A nanobody against a bacterial arsenate reductase family protein

Target sequence: MKVVIFYEKPGCCTNAKQKAALREAGCSVIERDILHNGMSESDLASFFVNLPVEKWFNMSAPQIKNAEINPKTLDAATAMALLMQNPILIRRPLMIISKRKLCGFNQWFVQRLLKTELSAKVPIYCTHLEIETSAIAK

Starting nanobody sequence: QVQLVESGGGLVQSGDSLRLSCTASGRTVSNYVLGWYRQAPGKRRELVADIDEIGDTKYADSVKGRFTISRDNTKDTVYLQMNSLKPEDTAVYYCNAHDYFDNVDYWGKGTQVTVSS

Folding the sequences together gives this model.
């Protein structure tokens, strides 16, 4: 049985569907509240390895939708400070699967790590986001 | 935009070895999962092998022990070393780069590998 540590916003429908898919696949899901996560800067940064700064953000957050914050213009130090101060800005979920730290839910990659298929197409975001699925071309 | 160019295909005899290369241009693919797929006439395209950004590999059962995937991020290149080739390995081999953050695939045009008995 694989254990998944799952940092979520409690009450988020999309996170609930993601957790349900993981449990149906046989995972034990340990839930953490991302808004009260207790992580240090170094803990949080470990989920963002090799990601450009704009990918660290929950683009559905009000501060981003109203253009108060533009992740594309931020340097890493400023971005980290914003995420530490206001965790709603963090892209969800953050996960640990098989010791691998992930930022966001990608069904293809999750299935690769688990070596099993998830039973349903699982949503990636809680709001309007086009899901680009590149199936293996015929 | 990423462009992938395969090379190294050809006609070989059963038992021979062949090395495929695929080089990406347009942007670096160091954070992508790189892979090789193949399609024989009348068959579906199937995964042969892939390698993620930290070097973790996955192989189709039919090629385990015979094929080896590797990558060189300084050259944005992925390789497939194919040993002990069989006629059943005859196919067009396609390079793939998968950006799992944006769920986007890029594909090469393919290179023919033909293994005669």
């Amino acid at each position: 049985m694989k254990v998944v540590i799952f940092y979520e916003k409690p009450g988020c429908c999309t996170n609930a569907k993601q957790k349900a898919a993981l449990r149906e696949a046989g995972c034990s899901v340990i839930e953490r509240d991302i808004l009260h996560n207790g992580m240090s800067e170094s803990d949080l940064a470990s989920f963002f390895v090799n990601l450009p700064v704009e990918k660290w953000f929950n683009m559905s957050a009000p501060q981003i939708k109203n253009a108060e914050i533009n992740p594309k213009t931020l340097d890493a130090a400023t971005a980290m400070a914003l995420l530490m101060q206001n965790p709603i800005l963090i892209r969800r979920p953050l996960m640990i699967i098989s010791k691998r730290k992930l930022c966001g839910f990608n069904q293809w990659f999750v299935q690769r790590l688990l070596k099993t298929e998830l039973s349903a197409k699982v949503p990636i975001y809680c709001t309007h986001l086009e899901i680009e699925t590149s199936a293996i071309a015929k | 935009q990423v462009q992938l160019v395969e090379s190294g295909g050809g006609l070989v005899q059963s038992g021979d070895s062949l090395r495929l290369s695929c080089t990406a241009s347009g942007r670096t693919v160091s954070n992508y999962v790189l892979g090789w797929y193949r399609q024989a006439p009348g068959k579906r395209r199937e995964l042969v092998a892939d390698i993620d950004e930290i070097g973790d590999t996955k192989y189709a059962d039919s090629v385990k022990g015979r094929f080896t995937i590797s990558r060189d991020n300084t050259k944005d290149t992925v390789y497939l070393q194919m040993n002990s080739l069989k006629p059943e390995d005859t196919a067009v081999y396609y390079c793939n780069a998968h950006d799992y953050f944006d769920n986007v695939d890029y594909w090469g045009k393919g290179t023919q590998v033909t293994v005669s008995s």

The site on the target, an arsenate reductase family protein, combined positive charge with exposed hydrophobic surface. R100 lay on a strand, W108, F109 and R112 on a helix, K55 on another helix, and N50, L51, R91 and N106 in loops. The starting nanobody, the first template, met the target's R100 and R112 with acidic residues in CDR2. Its CDR1 touched the target's N50, W108 and F109, while CDR3 lay against the same two rings and reached L51, K55, C103 and N106.

Residues are numbered sequentially along each chain, not by an antibody scheme. All structures and binding effects here were computed rather than measured, and may be mistaken.

Step 1. D50Y and D52S were introduced together in CDR2, and predicted affinity decreased. In the template, both aspartates formed salt bridges with the target's R112, and D52 also paired with the target's R100. Neither tyrosine nor serine carries a charge to balance an arginine, which probably mattered, but the variant could not be placed reliably and the two effects could not be separated. The template was kept.

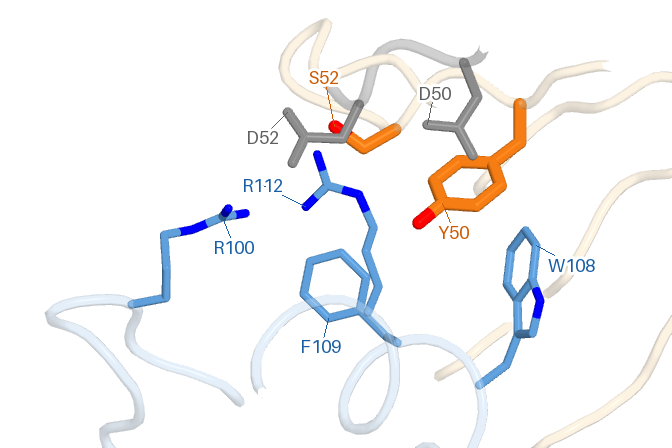
D50Y and D52S near the target's R100, W108, F109 and R112, with old side chains in gray, new ones in orange and target residues in blue. The close-ups each come from a single predicted structure, whose polar contacts are dashed; some don't hold up in repeat predictions, and the text doesn't count them.

Step 2. The CDR3 substitution H98Q lowered predicted affinity. The histidine had rested against the target's W108. Glutamine can form similar hydrogen bonds but has no ring to lay against an indole, a plausible reason for the decrease. No dependable binding geometry emerged to confirm this, and H98 stayed.

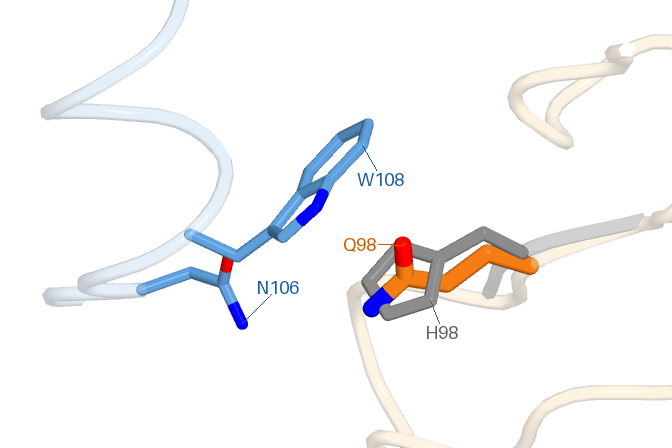
H98Q, overlaid on the template's pose, with the target's N106 and W108.

Step 3. With I54V in CDR2, predicted affinity was essentially unchanged. Valine lay against the target's R100 as isoleucine had, suggesting that the extra carbon of isoleucine added little there. The template retained I54.

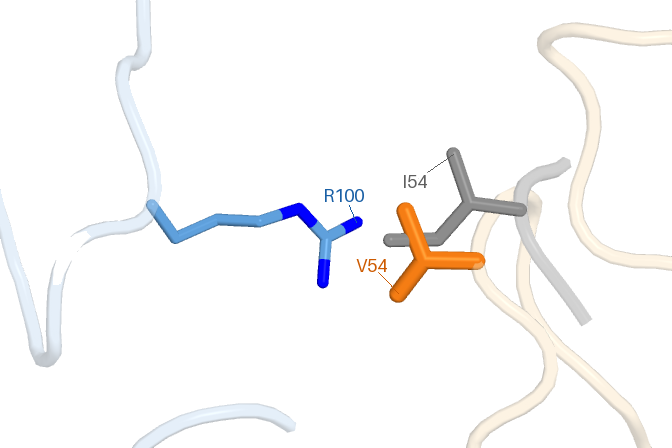
I54V beside the target's R100.

Step 4. D56P, also in CDR2, brought a decrease in predicted affinity. The aspartate had engaged the target's R112 twice, through a salt bridge and a backbone hydrogen bond. Proline removes the charge and restricts the backbone, so it may have disturbed both interactions. The variant's position on the target remained uncertain, and it was set aside.

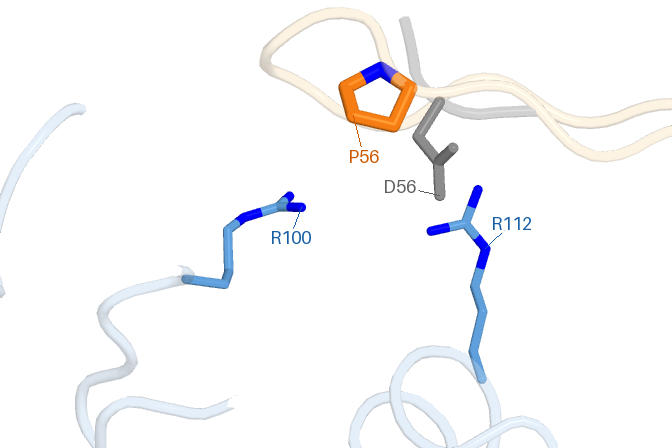
D56P with the target's R100 and R112.

Step 5. E53D shortened an acidic side chain in CDR2, and predicted affinity increased. Glutamate and aspartate each formed a salt bridge with the target's R100, so the contacts alone did not explain the gain. Aspartate has one fewer rotatable bond and may have held the same pairing at a smaller cost in flexibility. This variant became the template.

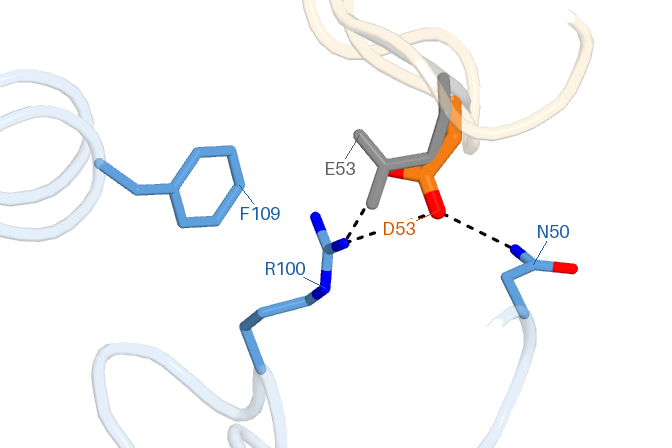
E53D with the target's N50, R100 and F109.

Step 6. Combining D50E in CDR2 with N103D in CDR3 caused a large decrease in predicted affinity. The binder's D50 had lain against the target's R112 and formed a salt bridge with it, while the binder's N103 made a hydrogen bond to the target's N106. Glutamate preserves charge but lengthens the reach, and aspartate gives up the donor group of asparagine. Either change could have been responsible, and there was no trustworthy model of the complex to consult. Neither was kept.

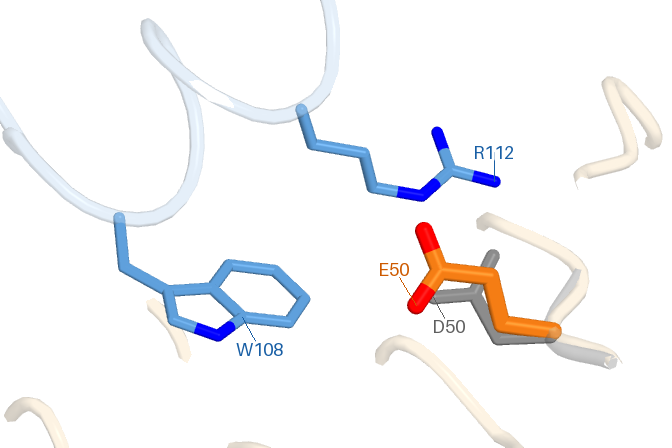
D50E, overlaid on the template's pose, with the target's W108 and R112.

Step 7. D52N and T57Q were made together in CDR2, and predicted affinity decreased sharply. D52 had bridged the target's R100 and R112 and lain against F109 and R112, whereas T57 only grazed R112. Asparagine has nearly the shape of aspartate without its charge, making the loss of the two salt bridges the likelier cause. However, T57Q was not tested alone, and the variant found no well-defined placement. The template stood.

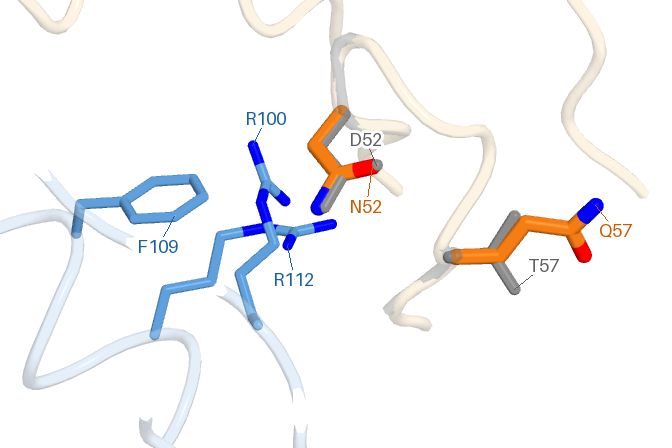
D52N and T57Q, overlaid on the template's pose, with the target's R100, F109 and R112.

Step 8. The pairing of K58I in CDR2 with F101H in CDR3 increased predicted affinity. The lysine had made only glancing contact with the target's R112, but isoleucine settled against it, removing a positive charge from the arginine's neighborhood. At binder position 101, histidine preserved the contact that phenylalanine had made with the target's L51 and brought nitrogen atoms capable of hydrogen bonding. Either substitution, or both, could have supplied the gain. Both entered the template.

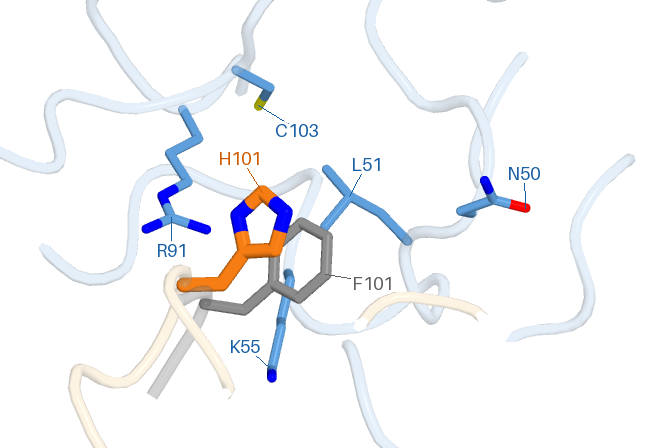
F101H among the target's N50, L51, K55, R91 and C103.

Step 9. Y100V placed a much smaller side chain in CDR3, and predicted affinity increased. The tyrosine had made a hydrogen bond to the target's R100 and lain against W108 and F109. Valine gave up the R100 and W108 contacts, kept F109 and a backbone hydrogen bond to N106, and also rested against N106. Elsewhere, the binder's H98 gained a hydrogen bond to the target's N106, the binder's N103 came to lie against that same residue, and the binder's H101 gained a backbone hydrogen bond to the target's R91. The compact side chain apparently let the rest of the loop fit more closely. It was carried forward.

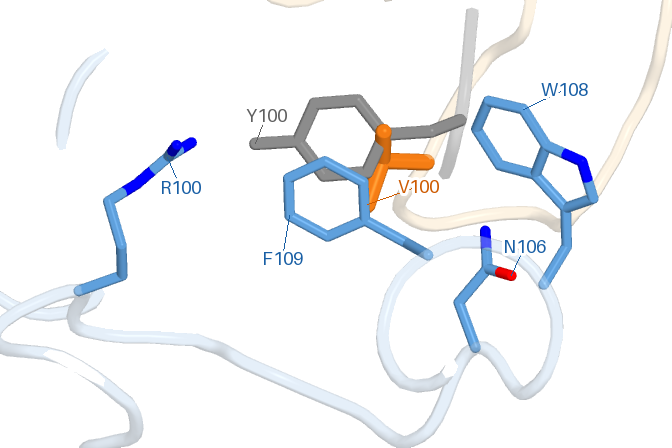
Y100V with the target's R100, N106, W108 and F109.

Step 10. V100I added one carbon at the same position and produced an increase in predicted affinity. Isoleucine kept the backbone hydrogen bond to the target's N106 and the contact with F109, although neither it nor the binder's N103 now packed against N106. Three contacts appeared elsewhere: the binder's N31 made a hydrogen bond to the backbone of the target's V49, the binder's D99 made a backbone hydrogen bond to the target's N106, and the binder's H101 met the target's L102. A little more hydrophobic bulk seemed to improve the seating of the surrounding residues. The template now carried I100.

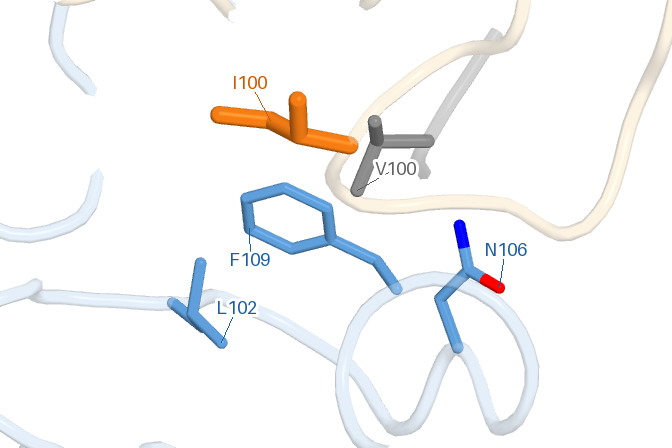
V100I with the target's L102, N106 and F109.

Step 11. After the CDR3 substitution D102S, predicted affinity decreased. The aspartate had formed salt bridges with the target's K55 and R91 and a backbone hydrogen bond to N106, whereas serine held no lasting contact with the target. The three contacts gained in step 10 also disappeared, although the binder's N103 returned to the target's N106. The carboxylate had probably anchored the loop as well as balancing two positive charges. D102 was retained.

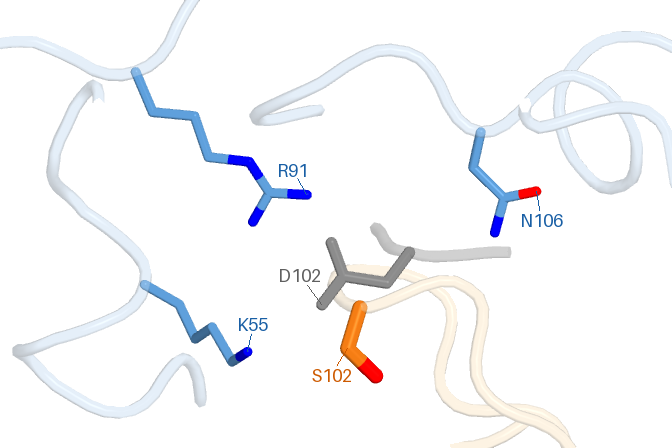
D102S with the target's K55, R91 and N106.

Step 12. I100L exchanged the CDR3 isoleucine for its isomer, and the decrease in predicted affinity was large. Leucine made the same direct contacts, a backbone hydrogen bond to the target's N106 and packing against F109. Yet the binder's N31, D99 and H101 lost the contacts gained in step 10, and only the packing of its N103 against the target's N106 was recovered. Isoleucine and valine branch at the beta carbon, next to the backbone, while leucine branches one atom farther out. That difference may have altered the loop's fit, though the contacts did not fully account for the size of the effect. Isoleucine stayed.

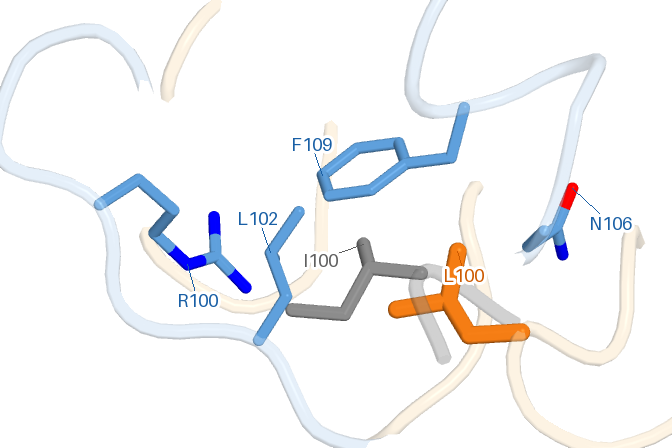
I100L with the target's R100, L102, N106 and F109.

Step 13. For I100T, predicted affinity decreased. Threonine also kept the backbone hydrogen bond to the target's N106 and the contact with F109, but hydrogen bonds were lost between the binder's N31 and the target's V49 and between the binder's H98 and the target's N106. Threonine is beta-branched but smaller and more polar than isoleucine. Its milder penalty, compared with leucine's, suggested that branching mattered and that size or hydrophobicity contributed too. The template was unchanged.

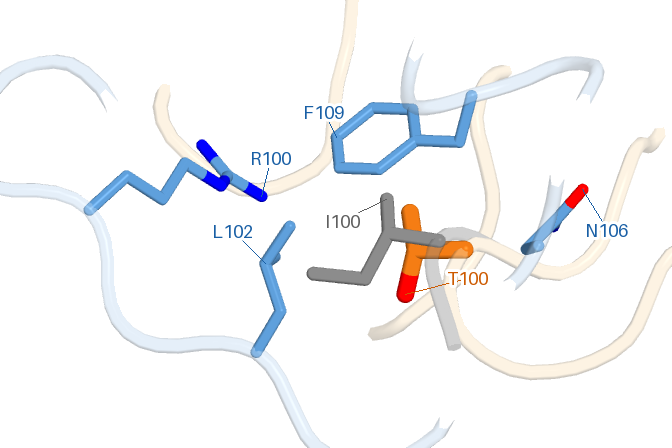
I100T with the target's R100, L102, N106 and F109.

Step 14. D52K reversed a charge in CDR2, and predicted affinity decreased steeply. The substitution put a long, positive side chain where aspartate had paired with the target's R100 and R112. Repulsion from both arginines was the likely consequence, though no convincing bound arrangement was obtained. D52 remained.

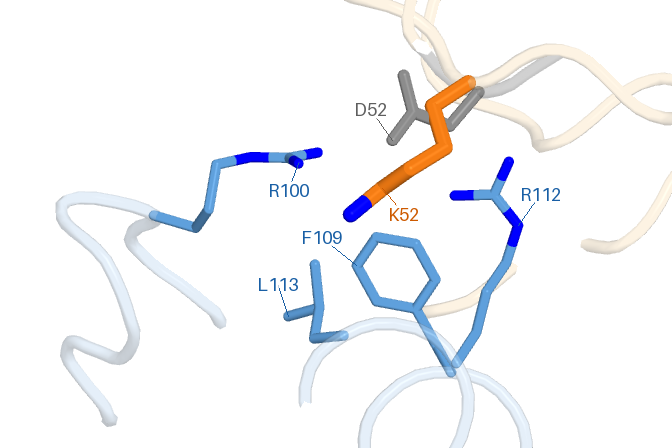
D52K, overlaid on the template's pose, with the target's R100, F109, R112 and L113.

Step 15. S30A in CDR1 left predicted affinity about the same. Serine had made a hydrogen bond to the target's N50, which alanine merely brushed. The bond evidently contributed little, perhaps because water could serve equally well as a partner. The template kept its serine.

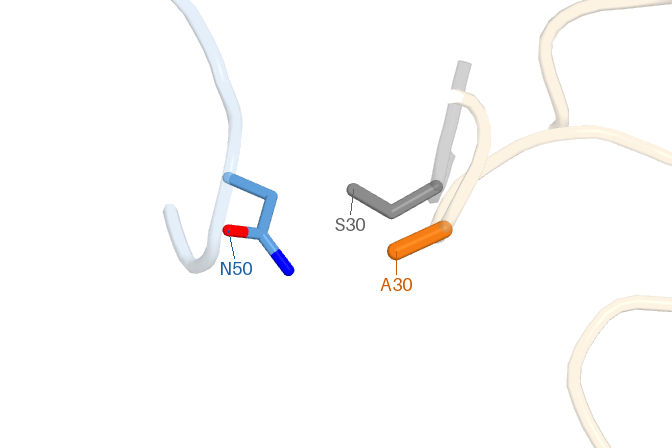
S30A beside the target's N50.

Step 16. Tryptophan was placed in CDR2 by D56W, with a large decrease in predicted affinity. The aspartate's salt bridge and backbone hydrogen bond had both gone to the target's R112. An indole can stack on arginine, but here it apparently could not stand in for a small carboxylate, and the calculation did not settle on a pose. Proline had also removed this charge in step 4, pointing to the salt bridge as a shared cause. The substitution was dropped.

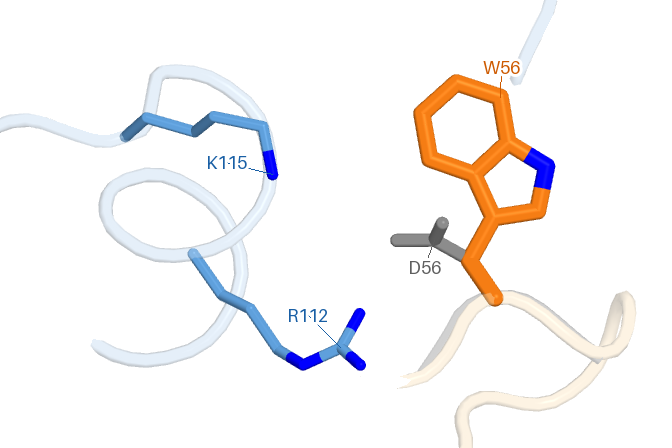
D56W, overlaid on the template's pose, with the target's R112 and K115.

Step 17. With D52Y in CDR2, predicted affinity decreased greatly. A bulky neutral ring replaced the carboxylate that had bridged the target's R100 and R112, and the variant's binding mode was unresolved. Serine, asparagine, lysine and tyrosine had all accompanied decreases at this position, the first two alongside other substitutions. They differed widely in size but all lacked negative charge, the simplest common explanation. The template was kept.

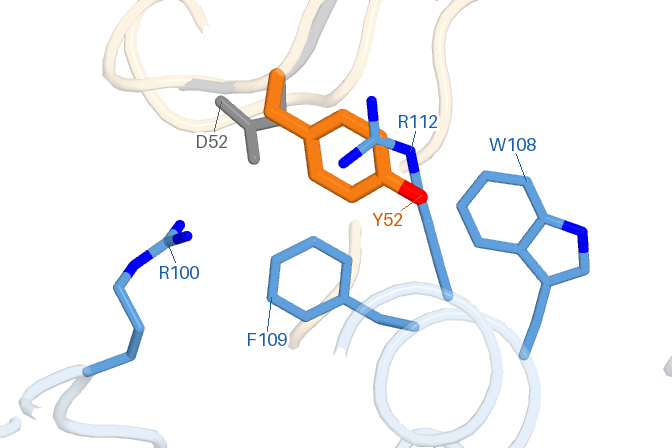
D52Y with the target's R100, W108, F109 and R112.

The best design overall was the template established in step 10, carrying E53D, K58I, Y100I and F101H. Its predicted affinity was far higher than that of the starting nanobody, and its modelled interface was of moderate confidence.

Final nanobody sequence: QVQLVESGGGLVQSGDSLRLSCTASGRTVSNYVLGWYRQAPGKRRELVADIDDIGDTIYADSVKGRFTISRDNTKDTVYLQMNSLKPEDTAVYYCNAHDIHDNVDYWGKGTQVTVSS

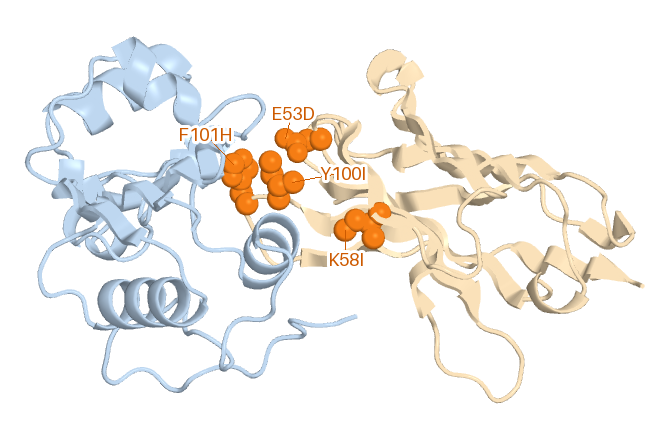
The whole final complex, with the target in pale blue, the binder in pale orange and side chains that differ from the start as orange spheres.

Above all, the predictions favored an acidic CDR2 facing the target's R100 and R112. Binder D52 bridged both arginines, D50 and D56 paired with R112, and D53 paired with R100, where it was preferred to glutamate. The case for aspartate was strongest at binder positions 52 and 56, since position 50 was changed only in combinations. Binder I58 added nonpolar contact with the target's R112, although its benefit was never separated from that of H101.

In CDR3, the predictions favored histidine over glutamine at binder position 98, against the target's W108, and a beta-branched hydrophobic residue at position 100, preferably isoleucine, against the target's F109. Binder H101 fitted beside the target's L51, L102 and C103, and position 102 called for a carboxylate to meet K55 and R91. Hydrogen bonds from much of this loop converged on the target's N106. Binder positions 30 and 54 tolerated the small changes tried. The choices to avoid, on these predictions, were neutral or positive replacements for the aspartates at binder positions 52, 56 and 102, and tyrosine, threonine or especially leucine in place of I100.